# Editing a nanobody against a DUF1971 domain-containing protein

The target was a DUF1971 domain-containing protein from Alphaproteobacteria.

Target sequence: MPRWPEGLVAYRRSPEFTEDTIPGGLLKAHATKPGVWAKLHVLAGSLRFRDLQNGEELLLSEGVHPQIFPASLHEVEPCGPIRFFVEFYKPQ

Starting nanobody, numbered sequentially along the chain: QVQLVESGGGLVQAGDSLRLSCAASGRTDSIYVMGWFRQAPGKERERVASIIWDSGRTDYADSVKGRFTISRDNAKRTLYLQMNTLKPEDTAVYYCAAATGYFDSYWGQGTQVTVSS

Co-folded model of the target and the binder:
């Protein structure tokens, strides 16, 4: 798996989402802008994460997951009830 | 708002070529990645190819590498997919997609490609 770089700083976070409020775009192929990383913060429940560039799937349980790399296509799917948010990072 | 309109689909025989086009209109200057996806009946939508708009870096699903080529024309705000050596398993509705923000992706209505054996 690619390594999360050192020196990234958080600069924005999304609202919290549930299975009823998750934006439709996240359920489909999407990506961050070039130069932007993101962490998935699962507060309750589980998310299925699909890396569309290599075909790998992960089940993300409660915790902080540095899974999103710049301009890399992915999608997420809730596994039942979920609470989570996205935190965006860039180089200093 | 971005609108995406696919064209170029049709019925062809195995071994034929097709070129798909996707015309982007509206606020297209913030698009940073585009891609082609396809969905066959009874299957999940899958990525076919993608292109990072600024750098031109491309990525392809293994099933189409060497046969399909994604490209773009910035002046026409148009995305292309050249599909060579088509196979019956390439039969699907092909969708164009674009991202202008992490939560802001746009999709076309799709164009049918049917490859008869």
């Amino acid at each position: 798996m690619p390594r999360w770089p050192e020196g990234l700083v958080a600069y924005r976070r999304s609202p919290e989402f549930t299975e009823d409020t998750i934006p439709g775009g996240l359920l489909k192929a999407h990506a961050t802008k070039p130069g932007v990383w993101a962490k998935l913060h699962v507060l309750a429940g589980s998310l299925r994460f699909r890396d569309l560039q290599n075909g790998e799937e992960l089940l993300l349980s409660e915790g902080v997951h540095p899974q999103i790399f710049p301009a890399s296509l992915h999608e997420v799917e809730p596994c039942g009830p979920i609470r989570f948010f996205v935190e965006f990072y860039k180089p200093q | 708002q971005v609108q995406l309109v696919e064209s170029g689909g049709g019925l062809v025989q195995a071994g034929d070529s097709l070129r798909l086009s996707c015309a982007a209109s509206g606020r297209t200057d913030s698009i940073y990645v585009m891609g082609w996806f396809r969905q066959a009946p009874g299957k999940e939508r899958e990525r076919v190819a993608s292109i990072i708009w600024d750098s031109g870096r491309t990525d392809y699903a293994d099933s189409v590498k060497g046969r399909f080529t994604i490209s773009r024309d910035n002046a026409k705000r148009t995305l292309y997919l050249q599909m060579n050596t088509l196979k019956p398993e390439d039969t699907a509705v092909y969708y164009c997609a674009a991202a202008t923000g992490y939560f802001d992706s746009y999709w076309g209505q799709g164009t049918q490609v049917t490859v008869s054996s």

All structures here were computed, and their implications for binding are predictions that no experiment has checked.

## Y32E

The Y32E mutant showed poorer predicted binding than the starting design, which served as the first template. The binder's Tyr32, in CDR1, had lain along the target loop formed by Ala31, Thr32, Lys33 and Pro34, with a hydrogen bond to the Ala31 backbone. With glutamate there, no reliable binding pose emerged. A charged group was probably a poor substitute for the ring's packing surface, even with the target's Lys33 nearby.

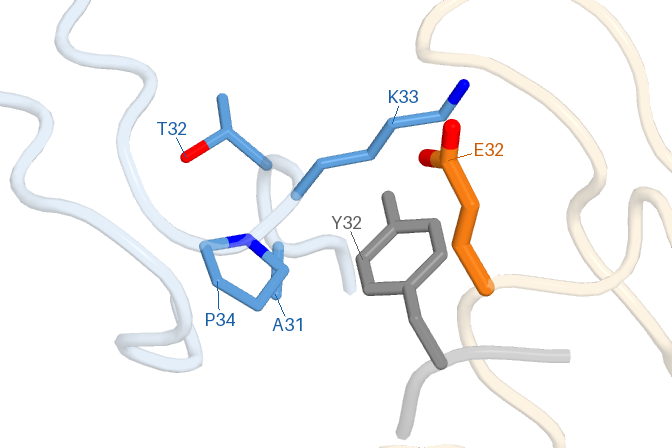
Y32E beside target Ala31, Thr32, Lys33 and Pro34, with the old side chain in gray, the new one in orange and target residues in blue. These views use one predicted model apiece and draw its polar contacts as dashes; the text counts only contacts that most of the models share.

## Y102Q

Once Y102Q was in the sequence, predicted affinity was far lower. The binder's Tyr102, in CDR3, had nestled among target Leu26, His30, Ala31, Thr32, Ile68, His74, Val86 and Phe88, and hydrogen-bonded to both histidines. The mutant could not be placed with confidence. Glutamine can form hydrogen bonds too, but it lacks the broad, rigid ring that seemed to suit this partly hydrophobic pocket.

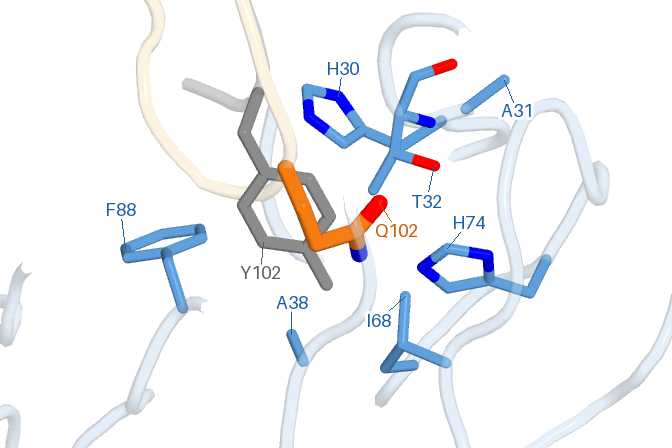
Y102Q with target His30, Ala31, Thr32, Ile68, His74 and Phe88.

## R57S and Y102G

In the mutant carrying R57S and Y102G, modeled recognition of the target was much poorer, and the pose was uncertain. The binder's Arg57, in CDR2, had only grazed target Gln53, whereas glycine at 102 removed the whole side chain that had reached His30 and His74. The emptied pocket was the likelier cause, though R57S was never tested alone.

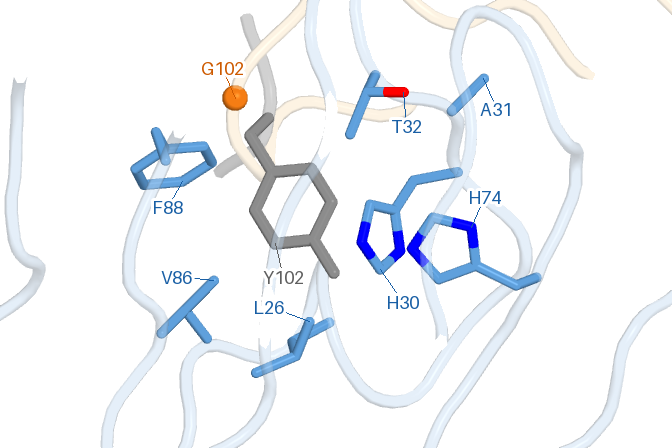
Y102G with target Leu26, His30, Ala31, Thr32, His74, Val86 and Phe88.

## Y102K

Versus the template, Y102K was predicted to bind far worse. Tyrosine's well-defined seat gave way to an unresolved pose. Lysine is long enough to reach into a pocket, but it is narrow and flexible, and burying its positive charge near target Leu26, Val86 and Phe88 would probably have been costly.

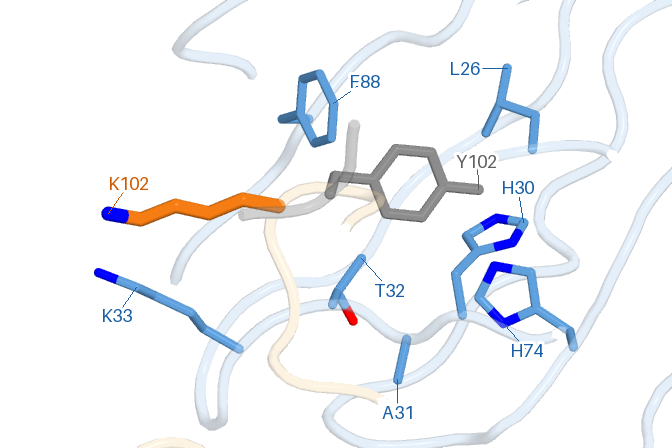
Y102K with target Leu26, His30, Ala31, Thr32, Lys33, His74 and Phe88.

## I52T and F103L

With I52T and F103L together, predicted affinity for the target decreased. The binder's Ile52, in CDR2, had rested on target Ala71, while its Phe103, in CDR3, had filled a largely nonpolar patch made of target Ser14, Phe17, Pro23, Leu26 and Phe88. No dependable pose remained. Both edits trimmed hydrophobic surface, so either or both could have been responsible.

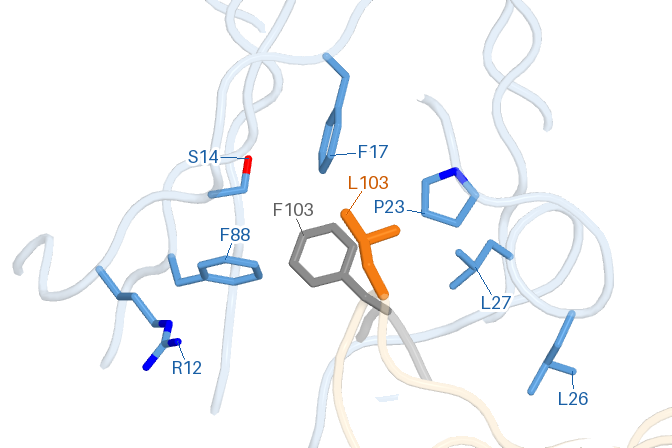
F103L with target Ser14, Phe17, Pro23, Leu26 and Phe88 among the surrounding residues.

## S55T and S105G

Relative to the template, S55T and S105G made the nanobody a better predicted binder. Position 55, in CDR2, had no lasting contact with the target as serine or threonine. In CDR3, Ser105 had brushed target Gly25 and Ala29, and glycine also came lightly against Lys28 and His30.

The larger changes lay elsewhere. The binder's Tyr106 gained a backbone-to-backbone hydrogen bond with target Ala29, and framework Trp107 gained packing on target Leu52 and a hydrogen bond to Glu75. In exchange, the binder's Tyr32 left target Pro34, its Phe37 left Ala29, and its Arg47 lost a hydrogen bond to the Leu52 backbone. Glycine may have let the end of CDR3 settle closer to the target, but neither edit was isolated. Both were carried forward in the new template.

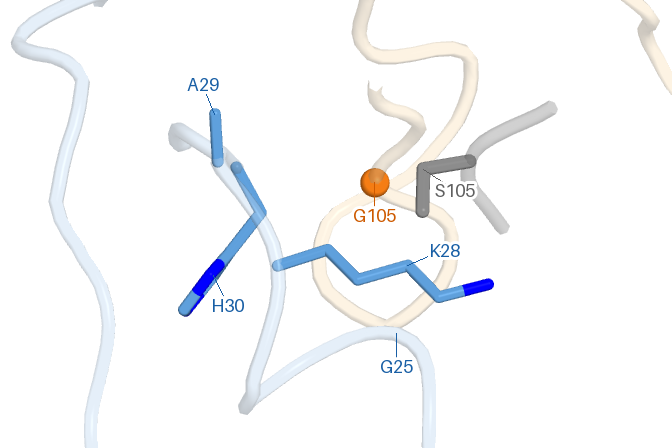
S105G with target Gly25, Lys28, Ala29 and His30.

## A97V

The A97V mutant showed much poorer predicted binding. The binder's Ala97, at the base of CDR3, had been in marginal contact with target Ala29, and valine left the complex without a convincing pose. So light a contact did not explain the loss, although a branched side chain may have crowded the base of the loop.

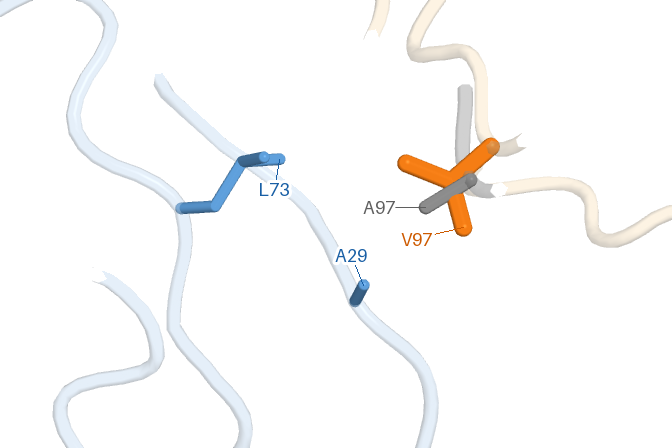
A97V with target Ala29 and Leu73.

## A97R

With A97R in the sequence, computed affinity was far lower, and the binder shifted on the target. Where alanine had just reached target Ala29, arginine lay against Lys28, bringing like charges together. The binder's Phe103 picked up target Val86, but its framework Phe37 lost Leu52 and Leu73, and its Arg47 lost a hydrogen bond to the Gln53 backbone. Taken with valine, this suggested that position 97 had little room for anything larger than alanine.

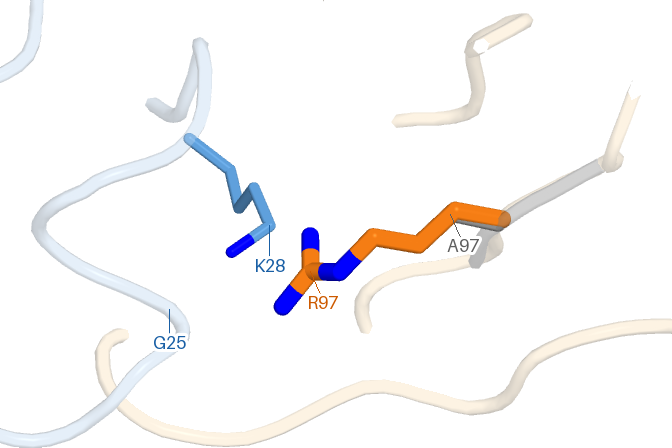
A97R with target Gly25 and Lys28, with the old binder superimposed on the new pose.

## F103W

In the F103W mutant, predicted recognition of the target was far poorer. Phenylalanine had fitted among target Ser14, Phe17, Pro23, Leu26 and Phe88, but tryptophan yielded no trustworthy pose. Aromatic character alone was evidently not enough. The patch appeared to be selective for shape, and the larger double ring probably did not fit.

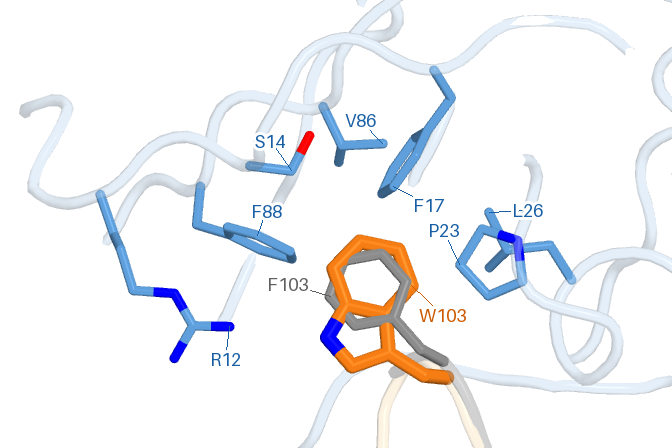
F103W with target Arg12, Ser14, Phe17, Pro23, Leu26, Val86 and Phe88.

## V33I and F103W

Compared with the template, the pairing of V33I and F103W was predicted to bind much worse, again without a settled pose. The binder's Val33, in CDR1, had packed against target Leu73, and isoleucine offered a little more hydrophobic bulk there. F103W had caused a large drop by itself, so this showed only that V33I did not rescue it.

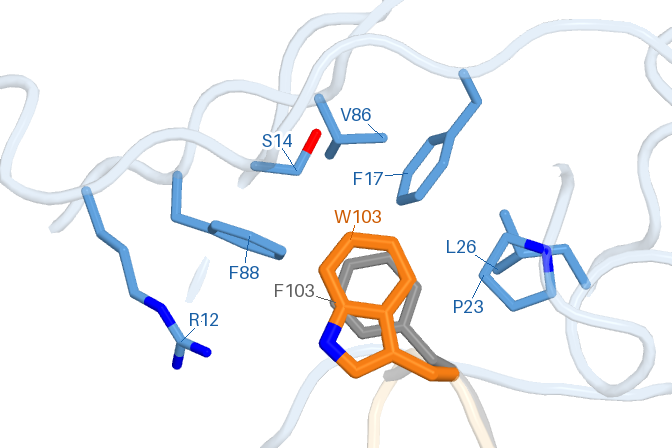
F103W in the double mutant, with target Phe17, Pro23, Leu26 and Phe88 among the residues drawn.

## D104L

The D104L mutant's predicted affinity decreased sharply, and its placement on the target was uncertain. The binder's Asp104, in CDR3, had only skimmed Gly25 in a target helix, so its contacts did not account for the result. Aspartate often stabilizes turns, and it may have helped shape the loop that presented Tyr102 and Phe103.

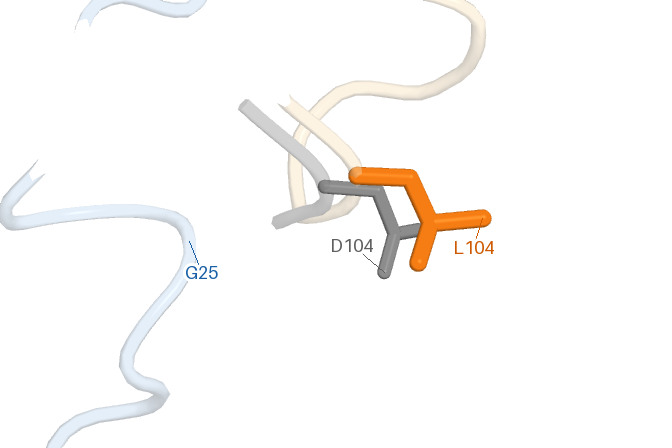
D104L with target Gly25.

## F103M and G105E

Relative to the template, F103M and G105E made the nanobody a far poorer binder in the prediction, with no clear pose. Methionine replaced the rigid ring beside target Phe17 and Phe88 with a flexible chain. Glutamate added bulk and charge where glycine had sat close to target Gly25, Lys28, Ala29 and His30. Either could have disturbed CDR3, and their effects could not be separated.

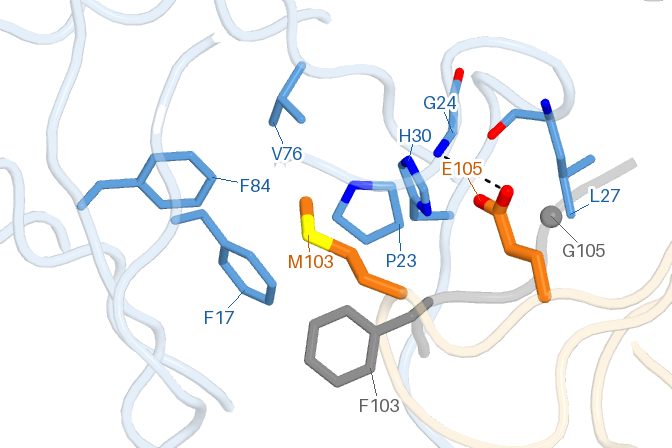
F103M and G105E with target Phe17, Pro23, Gly24, Leu27, His30, Val76 and Phe84.

## A98K

The A98K mutant showed better predicted binding. Position 98, in CDR3, made only glancing contact with target Ala29 as either alanine or lysine. The neighboring Ala99 of the binder gained packing against target Ala31, while the binder's Tyr32 gave up both its packing and its hydrogen bond there. The lysine made no new contact that explained the gain, so it may have acted by adjusting the loop. A98K joined S55T and S105G in the template.

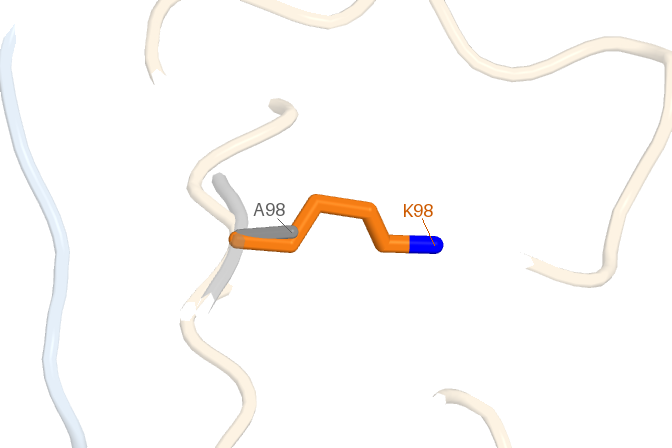
A98K, with no target residue near enough to be drawn.

## Y32I

Once Y32I was in the sequence, predicted affinity was about the same, and the template kept its tyrosine. By now the binder's Tyr32 rested only on target Thr32 and Lys33, and isoleucine preserved those contacts. Together with the earlier glutamate result, this suggested that nonpolar packing mattered more here than the ring itself, although the two edits were made on different templates.

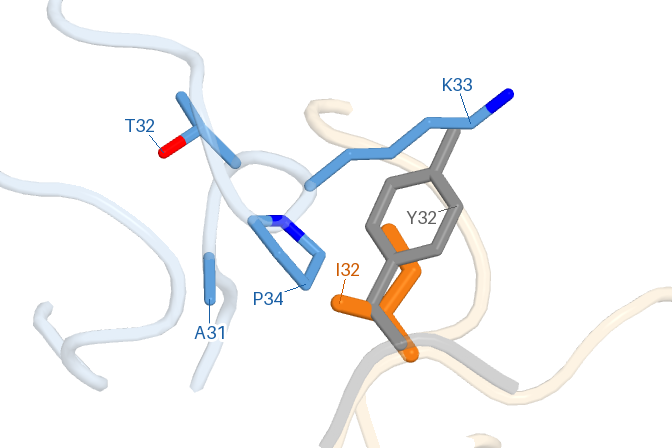
Y32I with target Ala31, Thr32, Lys33 and Pro34.

## G101R

In the G101R mutant, modeled recognition of the target was much poorer. The binder's Gly101 had lightly touched target Ala31, and with arginine no pose could be assigned reliably. Glycine permits backbone angles that other residues resist, which may have mattered immediately before Tyr102. A bulky positive side chain near target Lys33 could also have been unfavorable.

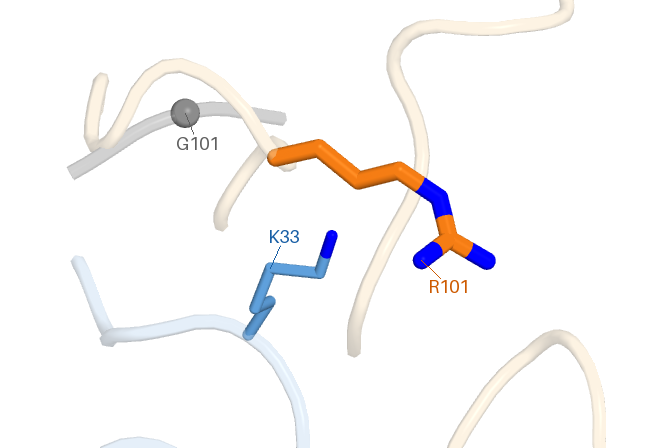
G101R with target Lys33, with the mutant superimposed on the earlier design's pose.

## Y102T

Versus the template, Y102T was expected to bind far worse, and its pose was ill-defined. Threonine kept a hydroxyl group, but was probably too short to pack against target Val86 and Phe88 while also hydrogen-bonding to His30 and His74. Like glutamine, glycine and lysine, it lacked the combination of a broad ring and a polar tip.

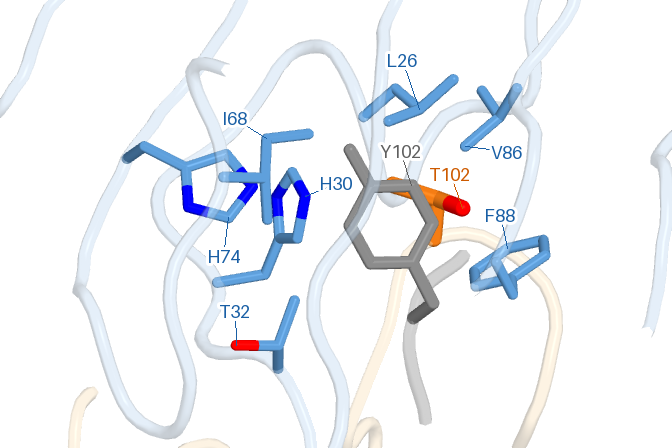
Y102T with target Leu26, His30, Thr32, Ile68, His74, Val86 and Phe88.

## The best design

The best design carried S55T, A98K and S105G. It was predicted to bind far better than the starting nanobody, with moderate confidence in the modeled interface.

Final sequence: QVQLVESGGGLVQAGDSLRLSCAASGRTDSIYVMGWFRQAPGKERERVASIIWDTGRTDYADSVKGRFTISRDNAKRTLYLQMNTLKPEDTAVYYCAKATGYFDGYWGQGTQVTVSS

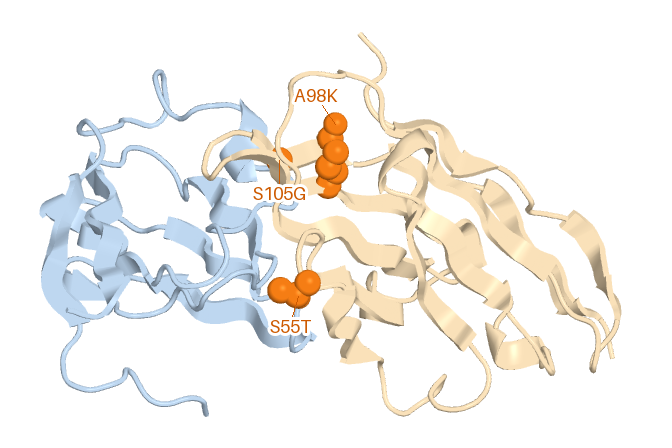
The whole final complex, with the target in pale blue, the binder in pale orange and side chains that differ from the start as orange spheres.

## What this target wants from a binder

The predictions favored two aromatic anchors in CDR3. Tyrosine at 102 filled the pocket around target Leu26, Ile68, Val86 and Phe88 and hydrogen-bonded to His30 and His74. Phenylalanine at 103 matched the neighboring patch around Phe17 and Pro23. Every mutant that altered either anchor fared worse, although leucine and methionine at 103 were tried only alongside other edits.

Around the anchors, the favored design had small residues at 97, 101 and 105, aspartate at 104 and lysine at 98, apparently more for loop shape than for direct contact. It paired the backbone of binder Tyr106 with target Ala29 and set Trp107 against target Lys28, Ala29, Leu52 and Glu75. Binder position 32 accepted tyrosine or isoleucine. Further support came from the binder's hydrophobic Val33, Phe37 and Ile52 on target Leu52, Ala71 and Leu73, and from its polar Arg47, Ser50 and Asp59 hydrogen-bonding to target Gln53, though none of these was tested alone.

The predictions argued against glutamate at 32, extra bulk at 97 or 101, a nonaromatic residue at 102, tryptophan at 103 and leucine at 104. They favored leaving the anchors intact and tuning the residues around them, bearing in mind that a position with little target contact could still matter greatly.